Designing a minibinder against a restriction endonuclease subunit S

A phenylalanine in a loop of the target is the landmark of this site, lying between a polar stretch of glutamine and asparagines and a hydrophobic proline, isoleucine and valine. The target is restriction endonuclease subunit S from Eubacteriales, possibly a single domain of it, and the binder is a helical miniprotein of 84 residues. Every structure and effect on binding here is a computed estimate, presumably reasonable but never measured.

Target sequence: MNELTANTDKKLKHILAEPIVLGASISPAEFDESGNAYYVSMATIKTLEIELDDTQLVSDRYFKKKKDDKSVQMYDIIIARSGVAIGKSAIIKDDFEGIFADFTMRIRIDNTKYNPIFTYYYIRTKYFQYLIEVYKKGLQNQNIFPIVLKEFPIPDIALSEQAKIVAKIQNTLAKQDNIKEEIEHLRNQIDETILHIIRE

Starting binder sequence: SRAIYNEFKEDVNNRGDKAVDKYGDDDPEFKRKIVDLQHIYVDGLADVIKILDLDDDELIDAADELLPFFQDELQDLVEEQLNQ

A model of the two together, with the target as the first chain:
Amino acid sequence: MNELTANTDKKLKHILAEPIVLGASISPAEFDESGNAYYVSMATIKTLEIELDDTQLVSDRYFKKKKDDKSVQMYDIIIARSGVAIGKSAIIKDDFEGIFADFTMRIRIDNTKYNPIFTYYYIRTKYFQYLIEVYKKGLQNQNIFPIVLKEFPIPDIALSEQAKIVAKIQNTLAKQDNIKEEIEHLRNQIDETILHIIRE
Amino acid sequence: SRAIYNEFKEDVNNRGDKAVDKYGDDDPEFKRKIVDLQHIYVDGLADVIKILDLDDDELIDAADELLPFFQDELQDLVEEQLNQ
């Protein structure tokens, strides 16, 4: 039991805006380059974000049919429920139209109770992922259902403290990105210096 | 108990079998997909019972919660079959 959830009765189900929803399957015929909505699949879920550049578009007919039940919104958390990718997740941070794929689940947080970004960061921790690994080992097939996932413990932390934690993590990530940019800039300067030496 | 689990199993199997009968003649891949989905949910409820140590009231609730998920996935497979 981790320190964040010690002596807590609070579970994922208590902070949901709606019950967890399974994604939609798609036939190849419904992919359509002229469409306006994306098919959000495990292939598009990268560390900490959705990468739309590699994401296929769906027909307007398919989107219209599925959008009421299977669309994504800003701050939805999409998590894999089957196969080797179980527990892999992303949060929707961009404003786009999309249908989330089969073998994933939509977790929609009630933002009057919990910060969705905080909840996503907690889901990414080794503590939450350990719970997933424990349940995976007890399964006959490699499927985690909403009825199990909704019972997972969450930290009992005030909404204002969640916001402080989110801000601290986001600031740290921004510093890491700045360092990566500096390294890239320095590498380019080295290349230019070497090129000038060789050309002389 | 076993009776509640068996009722769920029969319901899942009957719904899948009806879909195969109605939409799946001479398509063994569709039948295989339906059989796989039936197994996922039948074995899935058995796993949920064991992992969560469910009593009879909780088992009724779990079956009632899982059945709509099975139906949702079944409907997707039927729609794919009809769009072929």
């Amino acid at each position: 039991m981790n320190e964040l959830t010690a002596n807590t009765d609070k579970k994922l189900k208590h902070i949901l805006a709606e019950p967890i929803v399974l994604g939609a399957s798609i036939s190849p015929a419904e992919f359509d380059e002229s469409g306006n909505a994306y098919y959000v699949s495990m292939a598009t879920i990268k560390t900490l974000e959705i990468e739309l550049d590699d994401t296929q578009l769906v027909s307007d007919r398919y989107f219209k049919k599925k959008k009421d039940d299977k669309s994504v919104q800003m701050y939805d958390i999409i998590i894999a429920r089957s196969g080797v990718a179980i527990g892999k997740s992303a949060i929707i941070k961009d404003d786009f139209e999309g249908i989330f794929a089969d073998f994933t689940m939509r977790i929609r947080i009630d933002n009057t109770k919990y910060n969705p970004i905080f909840t996503y960061y907690y889901i990414r921790t080794k503590y939450f992922q350990y719970l997933i690994e424990v349940y995976k080992k007890g399964l006959q097939n490699q499927n985690i259902f909403p009825i199990v996932l909704k019972e997972f413990p969450i930290p009992d932390i005030a909404l204002s403290e969640q916001a402080k934690i989110v801000a601290k993590i986001q600031n740290t990530l921004a510093k890491q990105d700045n360092i990566k940019e500096e390294i890239e800039h320095l590498r380019n300067q080295i290349d230019e210096t070497i090129l000038h030496i060789i050309r002389e | 108990s076993r009776a509640i689990y068996n009722e769920f199993k029969e319901d899942v199997n009957n719904r899948g079998d009806k879909a195969v009968d109605k939409y799946g003649d001479d398509d063994p891949e569709f039948k295989r997909k339906i059989v796989d989905l039936q197994h996922i949910y039948v074995d899935g409820l058995a796993d949920v019972i064991k992992i969560l140590d469910l009593d009879d009231d909780e088992l009724i609730d779990a079956a009632d919660e899982l059945l709509p998920f099975f139906q949702d996935e079944l409907q997707d497979l039927v729609e794919e079959q009809l769009n072929q």

That phenylalanine is the target's F145. The binder's helix 2 lies against it and the neighbouring L139, Q140 and N141, while helix 3 runs from the target's I147 past L22 to S25 and several basic residues. Each round mutates the parent sequence, meaning the leading design at that point, and is judged against it.

Round 1 tries F69->I + E73->L in helix 3, and comes out far behind in the prediction. In the parent, F69 rests against the target's L22 and P146, while E73 touches L22 and forms a salt bridge with the target's R81. The mutant cannot be placed reliably on the target. It gives up an aromatic ring and a charge pair together, so neither loss can be singled out.

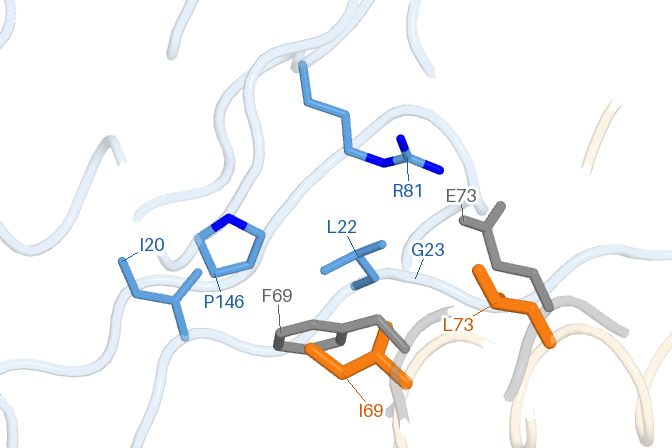
F69->I + E73->L near the target's L22, R81 and P146, with old side chains in gray, new ones in orange and target residues in blue. In every panel, a dashed line is a polar contact in that particular model; the text follows the consensus of the predictions, so the two can differ.

In round 2, E80->Q leaves the score essentially level. The amide keeps this helix 3 position's hydrogen bond to the target's S25 and adds contact with I26 and S27. The charge seems dispensable, but the parent stays.

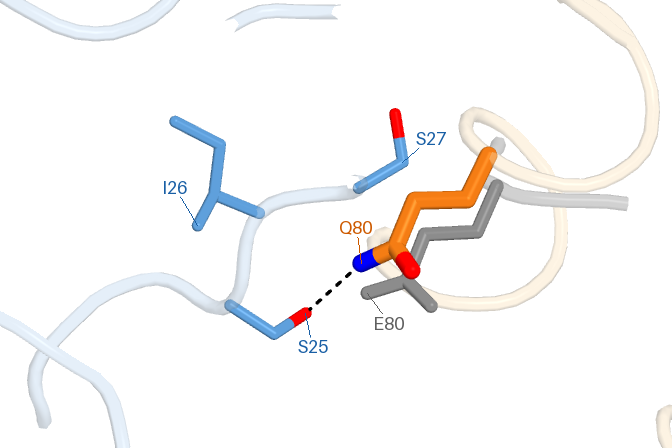
E80->Q beside the target's S25, I26 and S27.

Y41->F + E65->A, in round 3, is expected to hurt badly. The binder's Y41 in helix 2 leans on F145, and its E65 in helix 3 touches I147 and pairs with the target's K150. With both the tyrosine hydroxyl and the acid gone, no dependable complex emerges, and either change could be responsible.

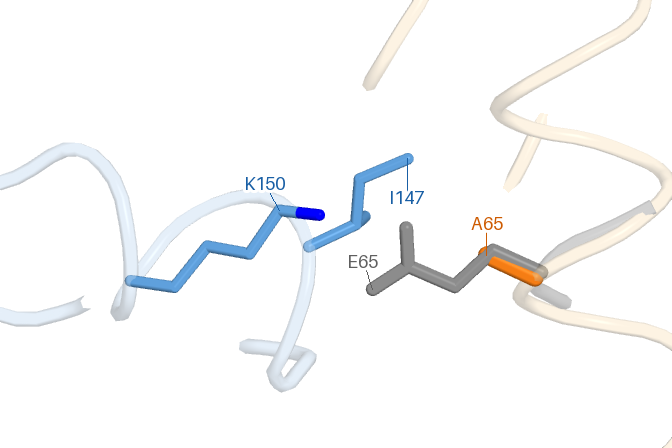
E65->A with the target's I147 and K150.

Round 4 makes Y41->V + D72->M, which is much inferior by the score. Valine is too short to replace a ring against F145, and methionine cannot reproduce the salt bridge from D72 in helix 3 to the target's K70. The binder's placement becomes uncertain, with two plausible causes.

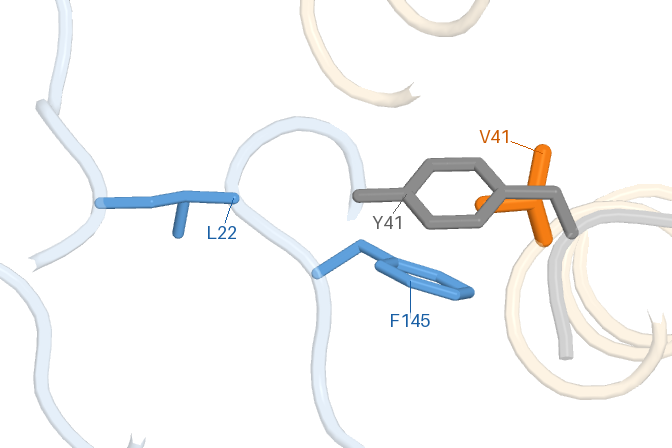
Y41->V with the target's L22 and F145.

Round 5 combines D43->Y + E80->Q and comes out ahead in the prediction. In helix 2, D43 only grazes the target's Q140 and N141, and the tyrosine only grazes N141. Q80 behaves as in round 2, while the binder's D47 trades a hydrogen bond to the Q140 side chain for one to the N141 backbone. Since E80->Q alone is neutral, the tyrosine probably matters, perhaps by removing a charge near D47, though its own contacts explain little. Both mutations enter the parent sequence.

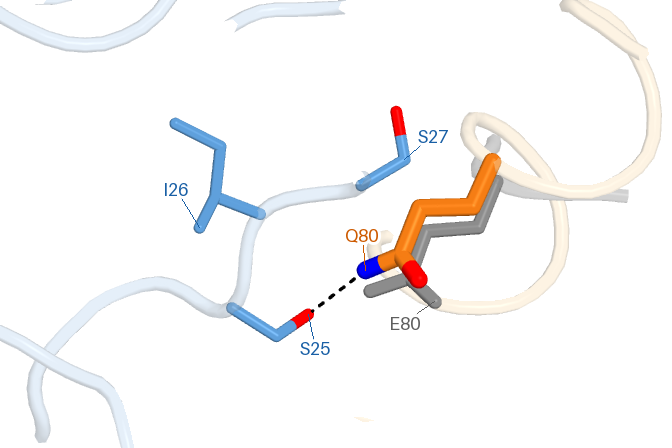
E80->Q with the target's S25, I26 and S27.

K50->R, in round 6, is expected to help. Both side chains reach from helix 2 to hydrogen bond with the backbone of the target's G138, but arginine also lies against Q140, and the binder's L66 gains contact with F145. The broad guanidinium group plausibly covers more of the loop while keeping the bond. R50 is carried forward.

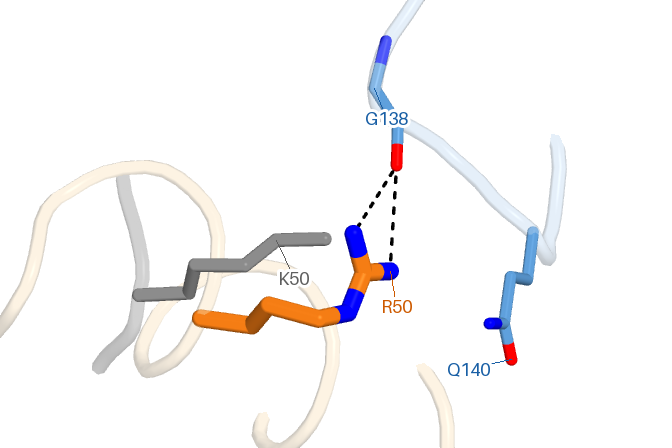
K50->R beside the target's G138 and Q140.

Round 7 brings L66->M, predicted to be a stronger binder. This helix 3 position touches the target's F145 and I147 both before and after. The contacts do not explain the gain, although flexible, unbranched methionine may fit the space more comfortably. M66 joins the parent sequence.

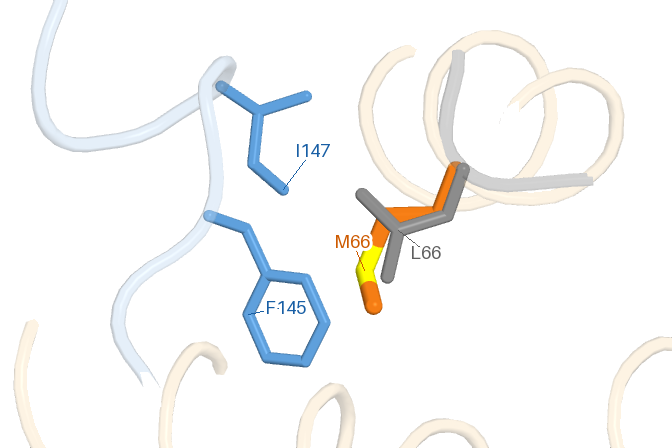
L66->M with the target's F145 and I147.

With G44->N, round 8 falls behind in the prediction. The glycine in helix 2 scarcely meets F145, whereas asparagine presses against it and hydrogen bonds to the backbone of the target's N143. However, the binder's D47 swaps its N141 backbone bond for one to the Q140 side chain, R50 leaves Q140, and I51 leaves L139. The added bulk seems to disturb the helix's seating, so glycine stays.

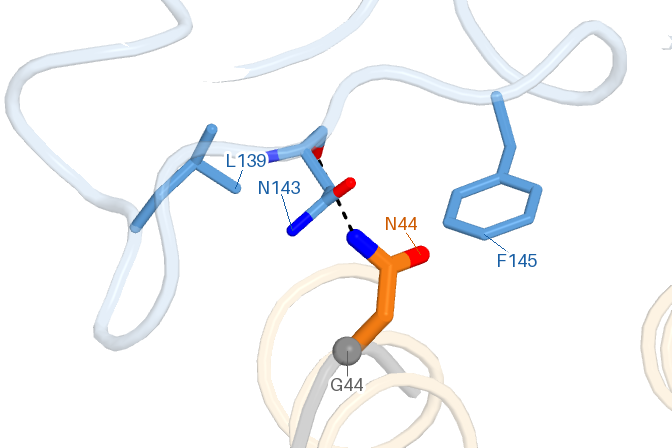
G44->N among the target's L139, N143 and F145.

In round 9, E73->K is expected to give a weaker binder. Lysine keeps the L22 contact, bonds to the target's G23 backbone and pairs with its D102. But it also puts a positive charge near R81, formerly the glutamate's partner, and the binder's Y43 and Q80 slip from N141 and I26. Repulsion probably outweighs the new bonds, and the parent is kept.

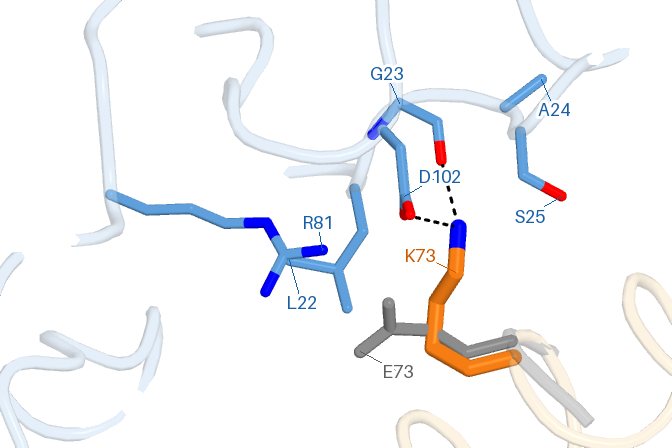
E73->K with the target's L22, G23, R81 and D102.

Round 10 tests D47->L, which is far inferior by the score. From helix 2, the aspartate nestles against the target's L139 and Q140 and hydrogen bonds to the backbones of Q140 and N141 and to the N141 side chain. Leucine can make none of those bonds and finds no lasting contact, while the binder's Y43, V48 and R50 also lose partners. The aspartate appears to anchor this part of the helix.

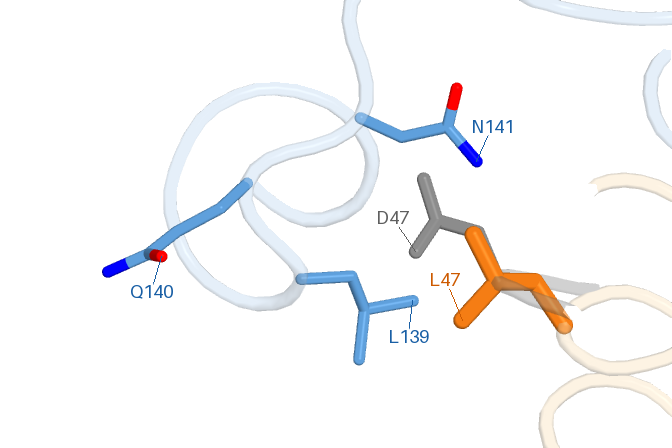
D47->L beside the target's L139, Q140 and N141.

D47->N, in round 11, is also expected to hurt greatly. Asparagine has nearly the shape of aspartate, yet the model finds no trustworthy binding position. It replaces one accepting oxygen with a donor and removes the charge, which suggests that the target's loop needs the full carboxylate. D47 remains.

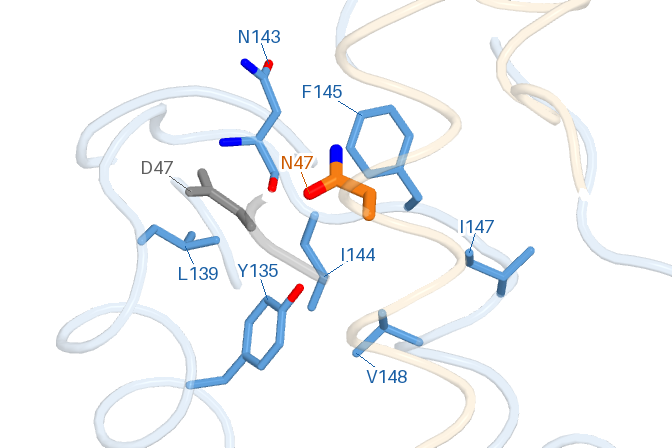
D47->N, overlaid on the earlier design's pose, with target residues including L139, N143 and F145.

Round 12 makes D76->Q, with no real change in the prediction. In helix 3, the aspartate touches the target's A24, bonds to its S25 backbone and forms a salt bridge with its K66. Glutamine keeps the first two and hydrogen bonds to that lysine instead. A neutral polar group seems adequate, though the parent is unchanged.

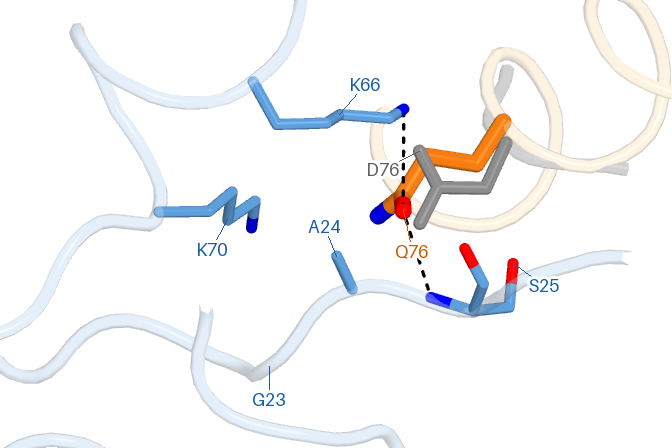
D76->Q near the target's A24, S25 and K66.

F69->L, in round 13, is about even by the score. Leucine still meets the target's L22 and P146, although the binder's V48 loses touch with I147. This patch apparently accepts hydrophobic bulk without an aromatic ring. F69 stays, and round 1 remains unresolved, since isoleucine branches differently.

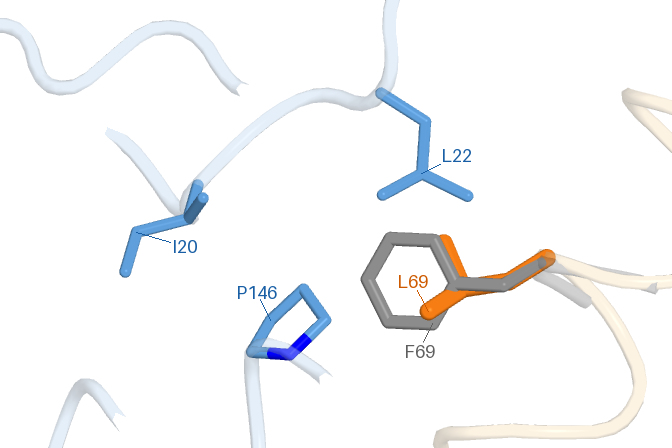
F69->L with the target's I20, L22 and P146.

Round 14 introduces D76->K and is predicted to be a much weaker binder. The contacts with the target's A24, S25 and K66 give way to a G23 backbone bond and a salt bridge with D102, close to the like charge of R81. In helix 2, Y43, D47 and R50 each lose an interaction with the Q140 and N141 loop, despite new contacts for I40 and L52. As glutamine is tolerated, the positive charge is the likely problem, and the mutation is dropped.

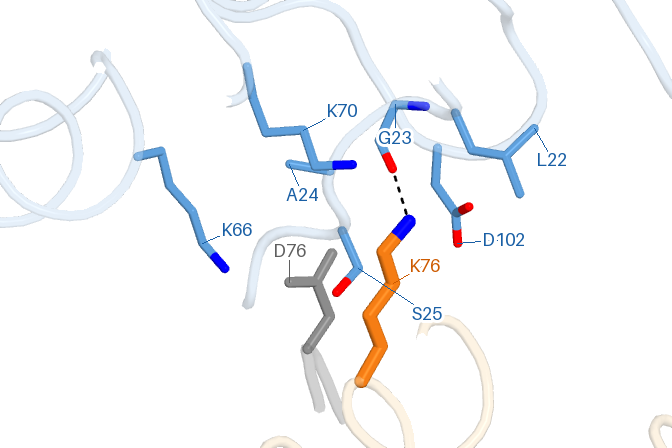
D76->K with the target's G23, S25, K66 and D102.

In round 15, Y41->M + D47->R lands far behind in the prediction. The pair removes the ring against F145 and puts a long cation where the carboxylate holds the target's loop, leaving no convincing complex. Losing D47 could suffice, given rounds 10 and 11, so we learn little about methionine here.

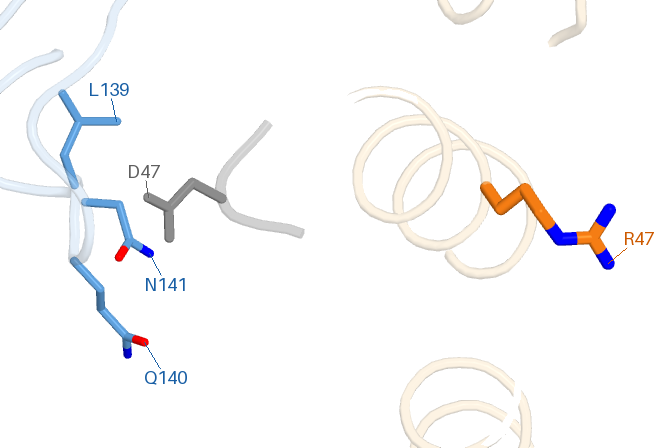
D47->R, overlaid on the earlier design's pose, with the target's L139, Q140 and N141.

L52->F + Q80->S, in round 16, is inferior by the score. Phenylalanine in helix 2 settles against the target's Y135 and V148, which leucine only brushes, but the binder's V48 loses I147 and V148, and I51 loses L139. Serine gives up the S25 hydrogen bond and hardly reaches I26 or S27. Crowding, shortening or both could explain the result, and neither mutation is kept.

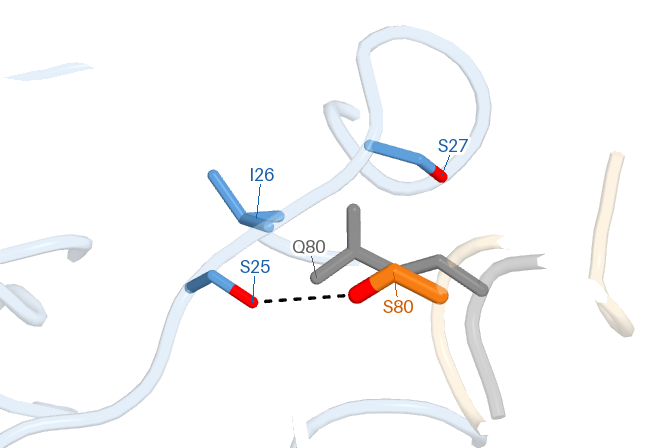
Q80->S beside the target's S25, I26 and S27.

Round 17 pairs M66->A + D76->Q, and is expected to hurt severely. Alanine loses F145 and only skims I147. Q76 touches the target's A24 and bonds to the G23 and S25 backbones, but no longer engages its K66. Because D76->Q alone is neutral, the gap left by methionine is the likelier cause. The parent stands.

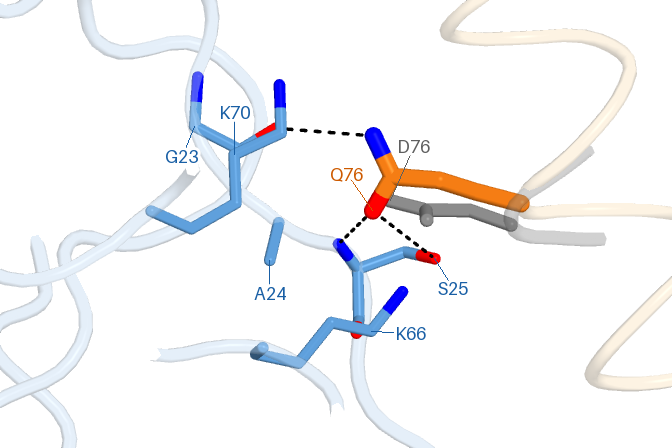
D76->Q with the target's G23, A24, S25 and K66.

Y41->A, in round 18, comes out far behind in the prediction. Removing the ring that rests on F145 is enough to leave the complex poorly defined. This isolates Y41 as important, although it does not settle whether the hydroxyl matters.

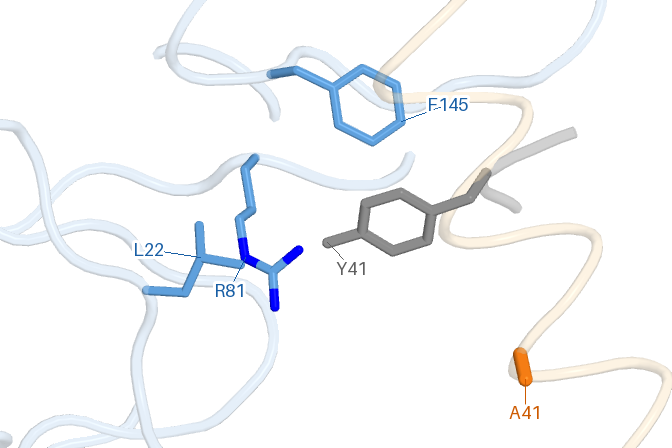
Y41->A, overlaid on the earlier design's pose, with the target's L22, R81 and F145.

The best design is therefore the parent from round 7, carrying D43->Y + K50->R + L66->M + E80->Q. It is far superior to the start by the score, and its interface is predicted with confidence.

Final binder sequence: SRAIYNEFKEDVNNRGDKAVDKYGDDDPEFKRKIVDLQHIYVYGLADVIRILDLDDDELIDAADEMLPFFQDELQDLVEQQLNQ

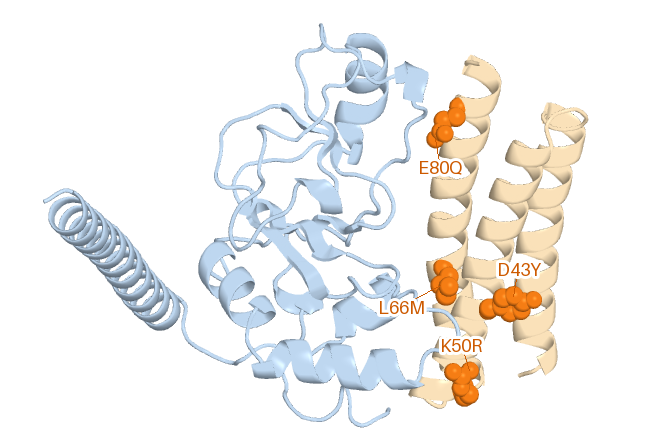
The final complex, with the target in pale blue, the binder in pale orange and side chains that differ from the start as orange spheres.

For this target, the predictions favor a hydrophobic centre held between polar anchors. Around the target's F145 and I147, they favor tyrosine at binder position 41 and methionine at 66, with glycine at 44 leaving room. Phenylalanine or leucine at 69 covers the target's L22 and P146. The target's loop from G138 to N141 is best served by aspartate at 47 and arginine at 50, with tyrosine at 43 a probable help. Along helix 3, glutamate at 73 suits the target's R81, position 76 accepts aspartate or glutamine, and 80 accepts glutamate or glutamine. The binder's acids at 65 and 72 pair with target lysines, but are never tested alone.

The predictions argue against shrinking 41 or 66, replacing D47 even with its amide, adding bulk at 44, and placing lysine at 73 or 76. A new contact is a poor bargain when it unseats the ones around it.